# Stepwise mutation of a nanobody against a DUF4402 domain-containing protein

The target was a DUF4402 domain-containing protein from Alphaproteobacteria.

Target sequence: MTIFSTMRRAGIPVLACLLALPALADEPGGLVTGSFGDQPLELTVAPELSGATIIGNYADASLLASQMEGDQGPVNLELTINGELPAPGEMALTITFARDMGRNWTGDQDSLTLTLEEFTPGDGIVALKGTLTGQVSGGPSSETRPVTFSFDTRLEELD

Starting nanobody, numbered sequentially along the chain: EVQLVESGGGLVQAGGSLRLSCAASGFFVKVRTMGWYRQAPGKQRVVVASIGMKGSTEYPDSVKGRFTISRDNAKNTVYLQMNSLKPEDTAVYYCAKIDAVGDVATHWGQGTQVTVSS

Computed backbone of the complex, before any changes:
């Protein structure tokens, strides 16, 4: 059993950081902070695996963040948001714990509330800021867990 | 509403080629990991190609060098070019939207049949 499908062995690993980017004032990155149940999490955006776009007033973003060190090993988070600004109607959250392979914790707009403070393009970057609260489901018994996250991120604007 | 619609399947002789198309709506393919899966009769559905939002691609050894995934972001469409087809490539092919951290297809199209005759 692998963390990724065999299809991803030749690609860039989710946890690989390409830290050779030039030091610019407005670089992609940021943090996702909050909790999964009682477990506090602080996850760092993976810039090469995250991105956003806006066409007209329709926004679409995929934010991937990871916590490499912690009590229960590495944790990965993916947040996707799509829809009409200022309140995109669709979203999905996936949280995966590396030491518990095959268990995904997921939620969407039916179980999560997104409060979007910023979705602003400029200079090849989309500033993405807000909060997310609610419930995710996962594990072998379809358990639920409360989540609360705050994100303050800058994602590459994709054309 | 996320929708994926495959087309381009059909009957082809061994050694031939086909190009599959997947028209997506409700999201932009450039902001997602997309993939192609196939399901042969009596077998499990398996991935045969994926493409990430920055354009990186992956293939299993069984199709590497013969299959190429690509996308046209302006048309919001993902393609699978299949060359040097073999009878064992006979399957229903599905386009999928994939969650990268879970490595799990979250949405599927209806599928398109590819039949390779010897």
């Amino acid at each position: 059993m692998t963390i990724f499908s065999t299809m991803r062995r030749a690609g860039i690993p989710v946890l690989a950081c390409l830290l050779a980017l030039p030091a610019l004032a407005d670089e992609p990155g940021g943090l996702v902070t909050g909790s999964f149940g009682d477990q506090p999490l602080e996850l760092t955006v993976a810039p090469e695996l995250s991105g956003a776009t806006i066409i007209g007033n329709y926004a679409d973003a995929s934010l991937l963040a990871s916590q490499m060190e912690g009590d229960q090993g590495p944790v990965n988070l993916e947040l996707t948001i799509n829809g009409e600004l200022p309140a995109p109607g669709e979203m999905a959250l996936t949280i995966t714990f590396a030491r518990d392979m095959g268990r995904n914790w997921t939620g969407d707009q039916d179980s999560l509330t997104l409060t979007l403070e910023e979705f602003t393009p400029g200079d090849g970057i989309v500033a993405l800021k807000g909060t997310l609260t609610g419930q995710v489901s996962g594990g072998p018994s379809s358990e639920t867990r409360p989540v609360t996250f705050s994100f303050d991120t800058r994602l590459e604007e994709l054309d | 509403e996320v929708q994926l619609v495959e087309s381009g399947g059909g009957l082809v002789q061994a050694g031939g080629s086909l190009r599959l198309s997947c028209a997506a709506s409700g999201f932009f393919v450039k902001v997602r990991t997309m993939g192609w899966y196939r399901q042969a009769p009596g077998k499990q559905r398996v991935v045969v190609a994926s493409i990430g939002m920055k354009g990186s691609t992956e293939y299993p050894d069984s199709v590497k060098g013969r299959f190429t995934i690509s996308r046209d972001n302006a048309k919001n469409t993902v393609y699978l070019q299949m060359n040097s087809l073999k009878p064992e490539d006979t399957a229903v092919y599905y386009c999928a939207k994939i969650d990268a951290v879970g490595d799990v297809a979250t949405h599927w199209g209806q599928g398109t049949q590819v039949t390779v005759s010897s």

All structures and binding outcomes below are model predictions, and experiments might show something different.

## 1. V101A

The CDR3 mutation V101A left the score about level with that of the starting design. The valine had packed against target L64, N76 and E78, with a backbone hydrogen bond to E78. Alanine kept that bond and packed on target E78 and T94, which may have offset the lost contacts. The starting sequence remained the working design.

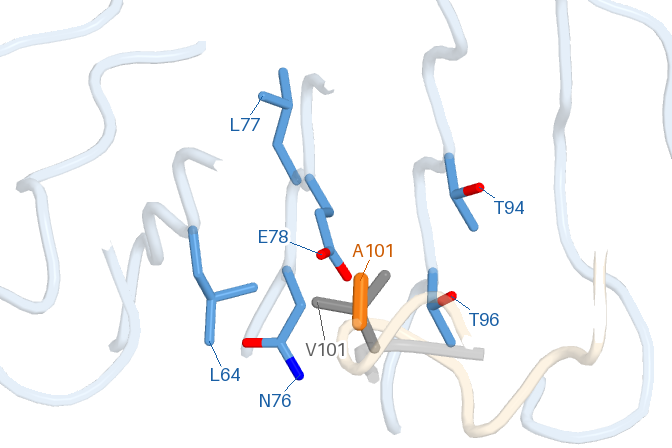
V101A, with the old side chain in gray, the new one in orange, and target L64, N76, L77, E78, T94 and T96 in blue. Here and below, any dashes link polar atoms that lie close in one sampled model; the description keeps to bonds found in a majority of the models.

## 2. T33Q, M53Y, E58Y and V101L

Together, T33Q, M53Y, E58Y and V101L were inferior by the score and were dropped. Binder T33 and E58 had made no steady contact, whereas M53 in CDR2 had rested on target L49, S50, S62 and L158. Larger side chains there and at binder position 101 may have crowded the interface, but the variant could not be placed reliably, and no single mutation could be blamed.

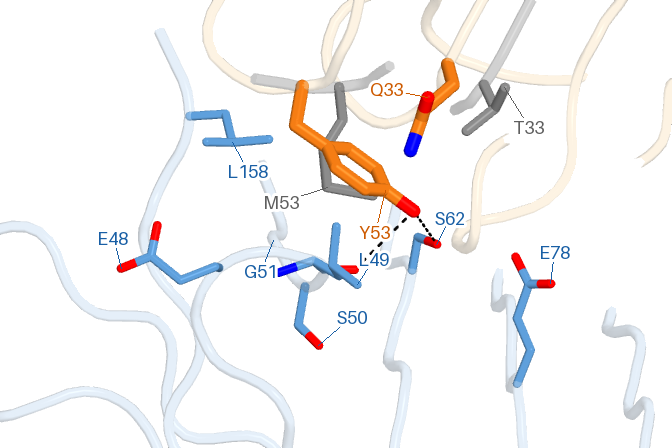
M53Y and T33Q, with target L49, S50, S62, E78 and L158.

## 3. F28M

F28M, in CDR1, scored as inferior to the working design and was not kept. The phenylalanine had packed across target T53, I55, Y58 and D60 and made a backbone hydrogen bond to D60. With methionine, no dependable binding arrangement emerged. A flexible chain, though still hydrophobic, probably could not replace the broad, flat surface of the ring.

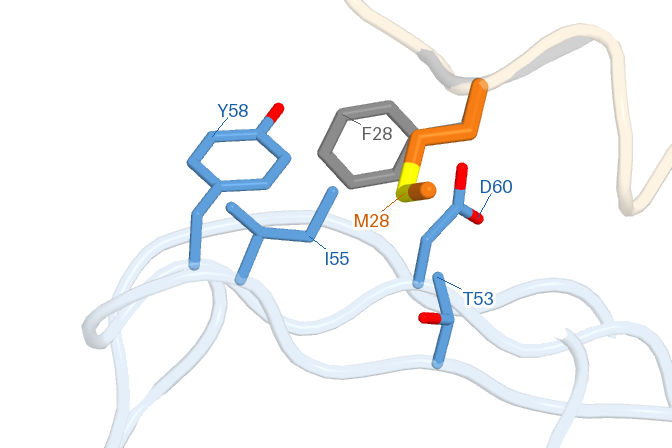
F28M laid onto the earlier design's pose, beside target T53, I55, Y58 and D60.

## 4. V31K, I98Q, V101M and G102L

This step combined V31K, I98Q, V101M and G102L; the result was inferior by the score and was discarded. Binder V31 had sat against target T53, D60, A61 and S62. Binder I98 had lacked a steady partner, and G102 had only grazed target T96 and N104. Long side chains may have fitted poorly where the two valines had packed, although the variant's position was too uncertain to show this.

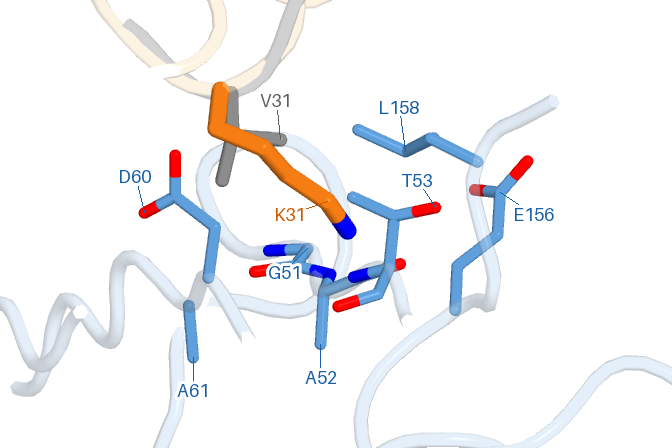
V31K laid onto the earlier design's pose, near target T53, D60, A61, E156 and L158.

## 5. E58Q

E58Q, in CDR2, made no appreciable difference to the score, so the working design stood. Neither glutamate nor its neutral amide counterpart held a steady contact. Elsewhere, binder D99 lost its hydrogen bond to target T94 and binder V101 lost its packing on target N76, without evident cost.

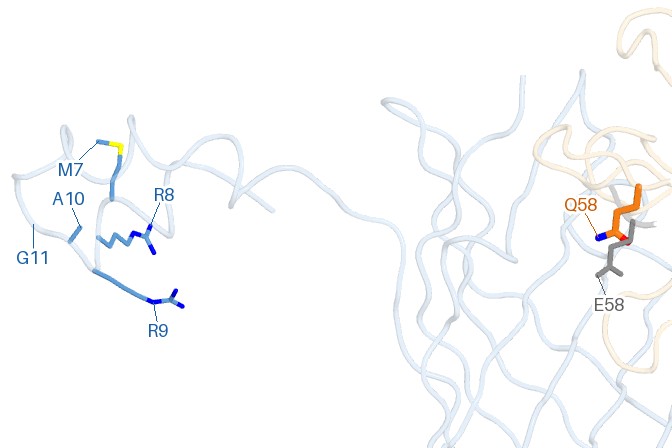
E58Q, with target M7, R8, R9, A10 and G11.

## 6. E58D

With E58D, the design was neither superior nor inferior by the score, and the mutation was not adopted. Aspartate retained the negative charge on a shorter side chain and, like glutamate, formed no lasting contact with the target.

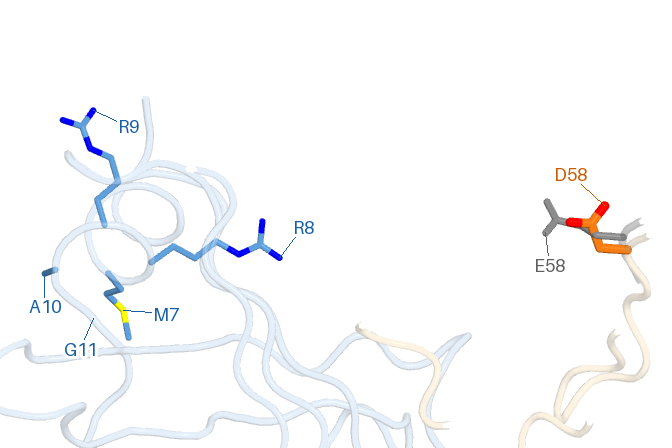
E58D, with the target segment from M7 to G11.

## 7. G26K, K30I, R32L and V104T

The variant carrying G26K, K30I, R32L and V104T was far inferior by the score and was rejected. Binder G26 had made backbone hydrogen bonds to target Y58 and N82, and binder K30 had packed on target T53 and bonded to the backbone of L158 and D159. Binder R32 had formed a salt bridge with target D60 and a hydrogen bond to N82, while binder V104 had scarcely touched the target.

No credible complex was predicted for the variant. Stripping two positive, hydrogen-bonding side chains from an acidic surface was a plausible cause, but the mutations were not tested separately.

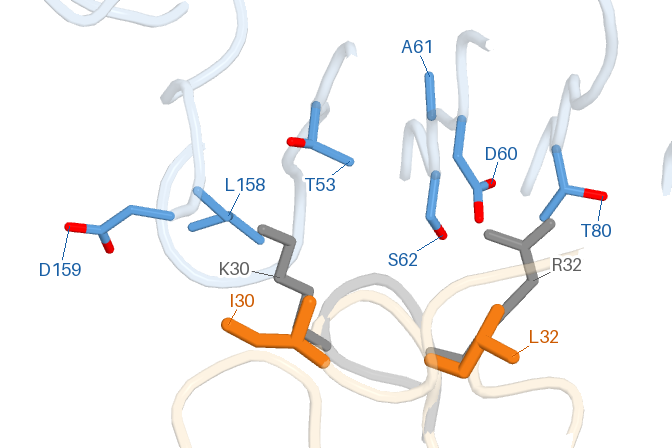
K30I and R32L laid onto the earlier design's pose, with target T53, D60, T80, L158 and D159.

## 8. E58Y

E58Y alone roughly matched the working design's score and was not carried forward. Even the large aromatic side chain found no steady partner. Three neutral replacements suggested that binder position 58 lay outside the interface, and that the decline in step 2 more likely came from the other mutations.

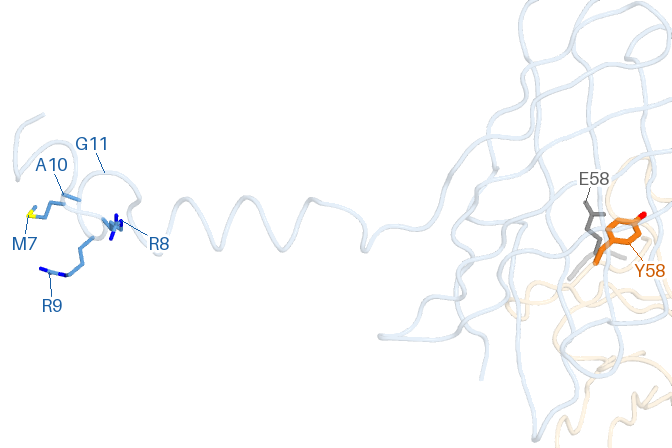
E58Y, with target residues M7 through G11.

## 9. M53Y, K54H, V101S and G102Q

Introducing M53Y, K54H, V101S and G102Q gave a far inferior score, and the working design was retained. Binder K54 had formed a salt bridge with target E156 and packed on L158. Histidine, shorter and mostly uncharged, would be unlikely to keep that bridge, and the hydrophobic contacts of binder M53 and V101 were altered at the same time. The variant's placement was unresolved, so these explanations remained tentative.

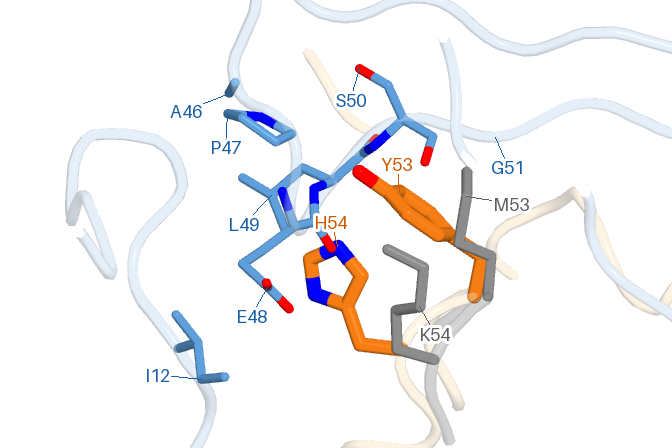
M53Y and K54H laid onto the earlier design's pose, near target P47, E48, L49, S50 and G51.

## 10. V31R

The single mutation V31R proved far inferior by the score and was set aside. Valine's packing on target T53, D60, A61 and S62 gave way to a complex with no well-defined arrangement. A positive charge might seem suited to target D60, but the site appeared to need a compact side chain, consistent with the lysine-containing variant of step 4.

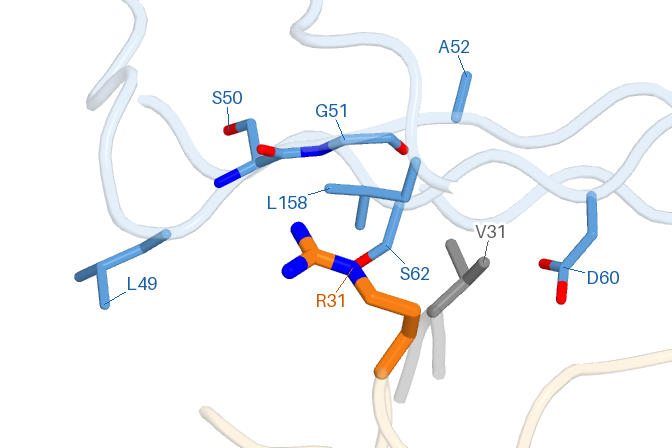
V31R, with target L49, S50, G51, A52, D60, S62 and L158.

## 11. K30I, R32S, D99G and A100L

K30I, R32S, D99G and A100L were jointly inferior by the score, leaving the working design unchanged. D99G removed a negative charge close to target E78, and A100L enlarged a residue whose backbone bonded to that glutamate. As in step 7, however, the side chains of binder K30 and R32 were lost and the binder could not be positioned with confidence. That loss may have masked any benefit in CDR3.

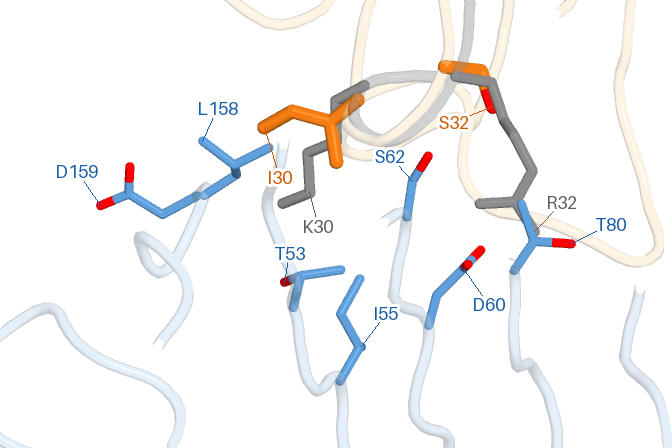
K30I and R32S, with target T53, D60, T80, L158 and D159.

## 12. G102I

G102I was far superior by the score, and this variant became the working design. Glycine at this CDR3 position had only brushed target T96 and N104, whereas isoleucine packed on N104. The branched side chain probably covered unused surface and may also have stiffened the loop. Leucine and glutamine had appeared here only alongside other mutations, so steps 4 and 9 did not show whether they could do the same.

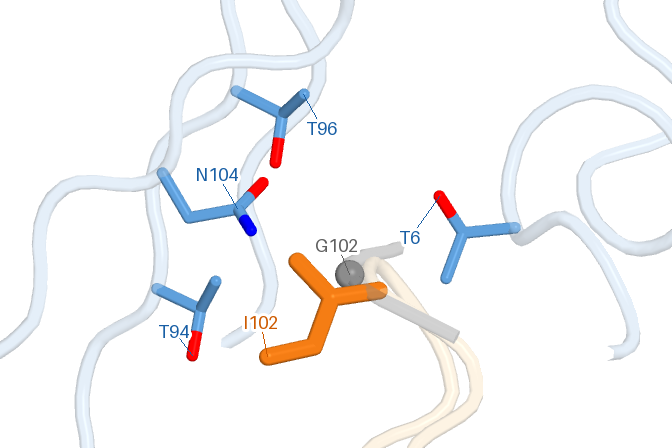
G102I, with target T6, T94, T96 and N104.

## 13. D99N, A100L, D103G and V104E

Adding D99N, A100L, D103G and V104E produced a design superior by the score, and all four were carried forward. Binder N99 kept the hydrogen bond and packing with target T94, and replaced the like-charge approach to target E78 with a hydrogen bond. Binder L100 preserved the backbone bond to E78 and added hydrophobic packing on target L64.

Binder positions 103 and 104 had no steady contact before or after. Elsewhere, binder V101 gained packing on target T96, and binder K30 lost its bond to the backbone of target D159. This step alone could not apportion the gain.

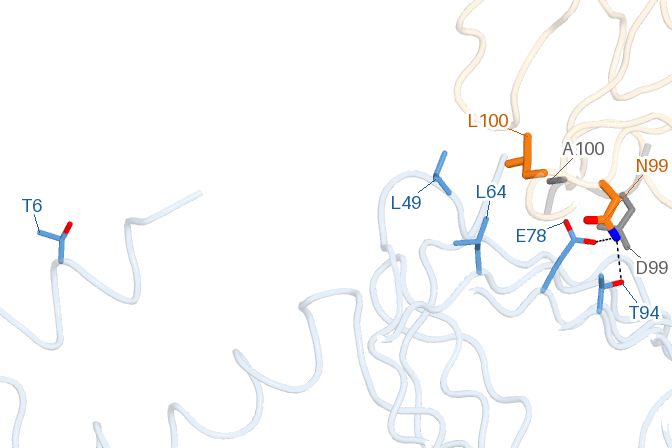
D99N and A100L, with target L49, L64, E78 and T94.

## 14. N99L

N99L was inferior by the score to the new working design, so asparagine stayed. Leucine packed on target E78 and T94 but could not reproduce the hydrogen bonds to them. Binder V101 gained a backbone bond to target E78 and lost its packing on L77. Similar bulk without polar groups seemed insufficient here.

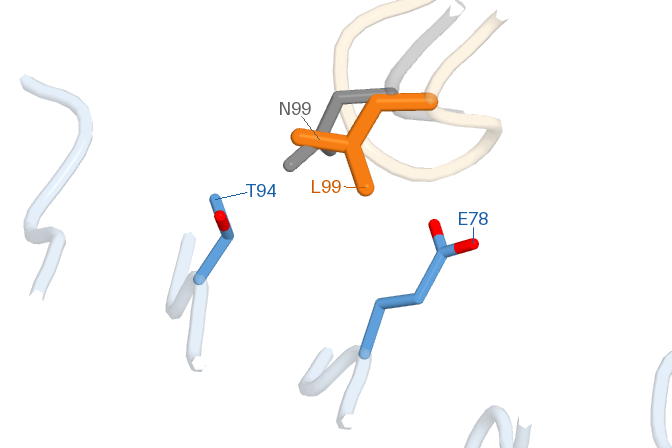
N99L, with target E78 and T94.

## 15. N99A

The score was also inferior with N99A, which was dropped. Alanine lost both hydrogen bonds and the packing on target T94, leaving only a glancing contact with E78. Binder V101 again gained a backbone bond to target E78 but lost its packing on L77 and T96. Merely avoiding a negative charge apparently did not match what asparagine provided.

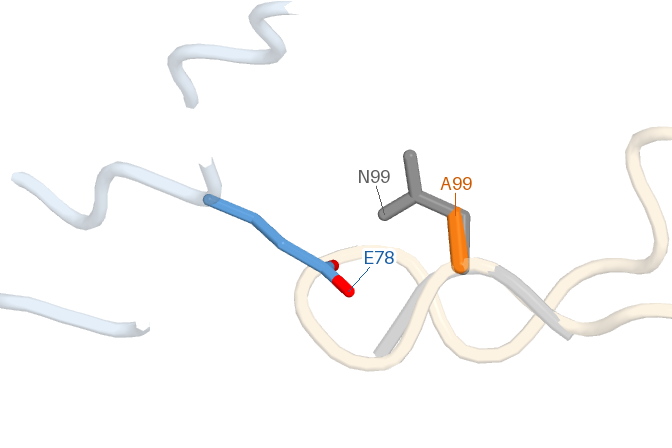
N99A beside target E78, with the old binder laid onto the new pose.

## 16. N99D

The reversion N99D came out inferior by the score and was not adopted. Aspartate still bonded to target T94, but again placed a negative charge near target E78. Binder K54 also lost a hydrogen bond to the backbone of target P47. Because only one position changed, this supported D99N as a contributor in step 13, probably because an amide can donate a hydrogen bond to a glutamate that aspartate would repel.

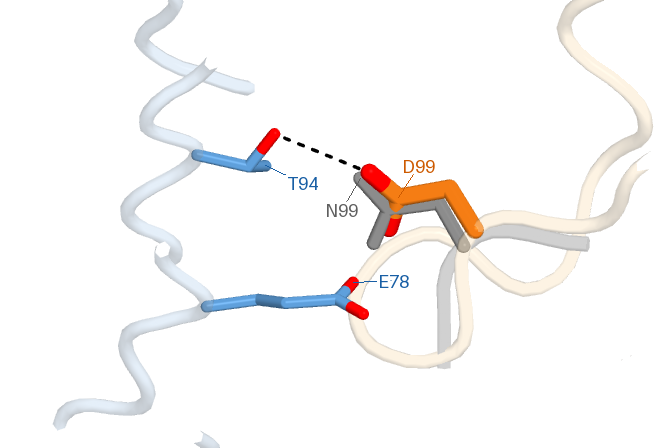
N99D, with target E78 and T94.

## 17. V101A

Tried on the current working design, V101A was superior by the score and was incorporated. Alanine kept the packing on target N76, L77, E78 and T94, gave up L64, and exchanged packing on T96 for a backbone hydrogen bond. Binder K54 gained packing on target E48, while the bonds from binder G26 to target Y58 and from binder K30 to target L158 were lost.

The same mutation had been neutral in step 1. With binder L100 now covering target L64, valine's bulk may have become unnecessary, and a smaller residue may have let the loop settle against the target strand.

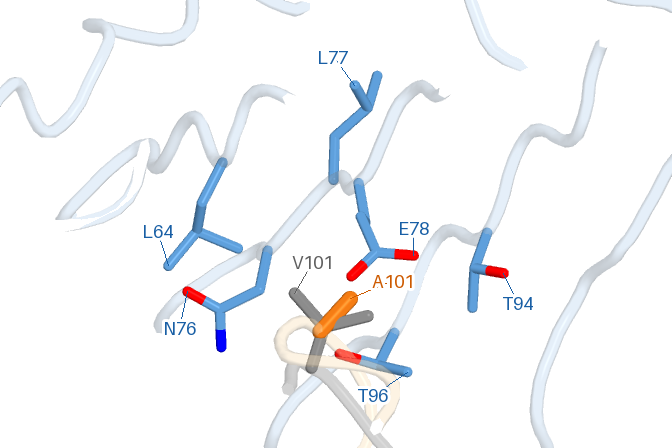
V101A, with target L64, N76, L77, E78, T94 and T96.

## 18. V31Y

V31Y yielded a design far inferior by the score and was rejected. Tyrosine still packed on target T53 and D60 and reached L158, but lost A61 and S62. Binder G26 also lost its backbone bond to target N82, and binder K30 lost both its hydrogen bond and its packing with target T53. As with arginine, the side chain was probably too large, and here it seemed to disturb the surrounding CDR1 contacts.

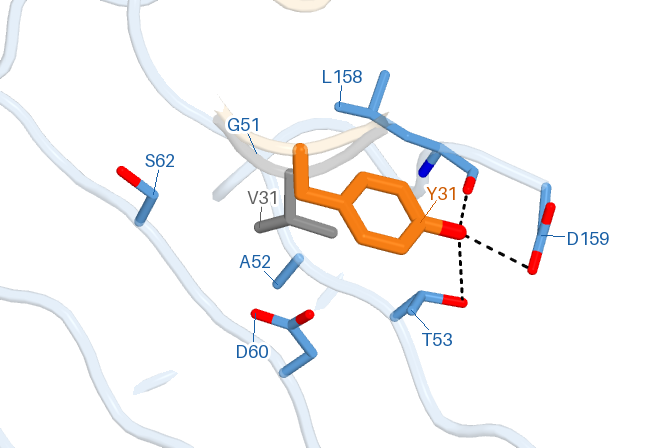
V31Y, with target T53, D60, S62, L158 and D159.

## Final design and predicted preferences

The best design was that of step 17, which was far superior to the start by the score and had a confidently predicted interface. It carried D99N, A100L, V101A, G102I, D103G and V104E, all in CDR3.

Final sequence: EVQLVESGGGLVQAGGSLRLSCAASGFFVKVRTMGWYRQAPGKQRVVVASIGMKGSTEYPDSVKGRFTISRDNAKNTVYLQMNSLKPEDTAVYYCAKINLAIGEATHWGQGTQVTVSS

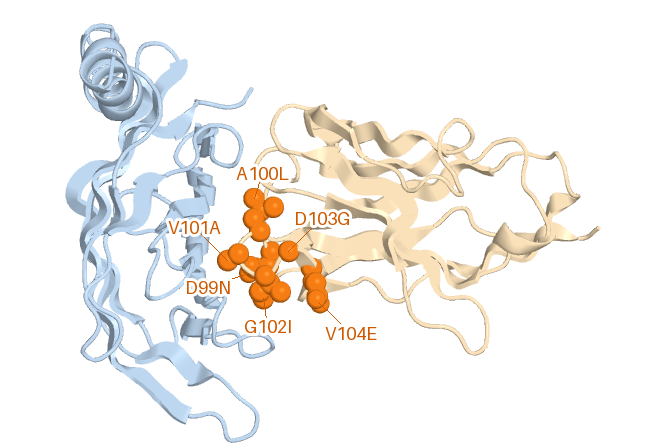
The final complex, with the target in pale blue, the binder in pale orange and the side chains that differ from the start as orange spheres.

The predictions favored preserving the binder's CDR1 and CDR2 contacts. In CDR1, these were an aromatic F28 across target T53, I55 and Y58, a compact V31 against target A61 and S62, and positive K30 and R32 at target D159 and D60, respectively. In CDR2, hydrophobic M53 lay on target L49 and L158, and K54 formed salt bridges with target E48 and E156. Support for binder K30, R32, M53 and K54 came only from their contacts and from combined mutations.

In CDR3, the predictions favored a neutral hydrogen-bonding amide at position 99 facing target E78 and T94, and a branched hydrophobic residue at 102 on target T94 and N104. A small residue at binder position 101 helped only in the remodeled loop, where L100 covered target L64. Binder position 58 was indifferent to the changes tried, and 103 and 104 had no demonstrated role. The predictions disfavored long or bulky residues at binder position 31, loss of the ring at 28, acidic or nonpolar residues at 99, and combinations that removed the positive side chains facing this acidic target.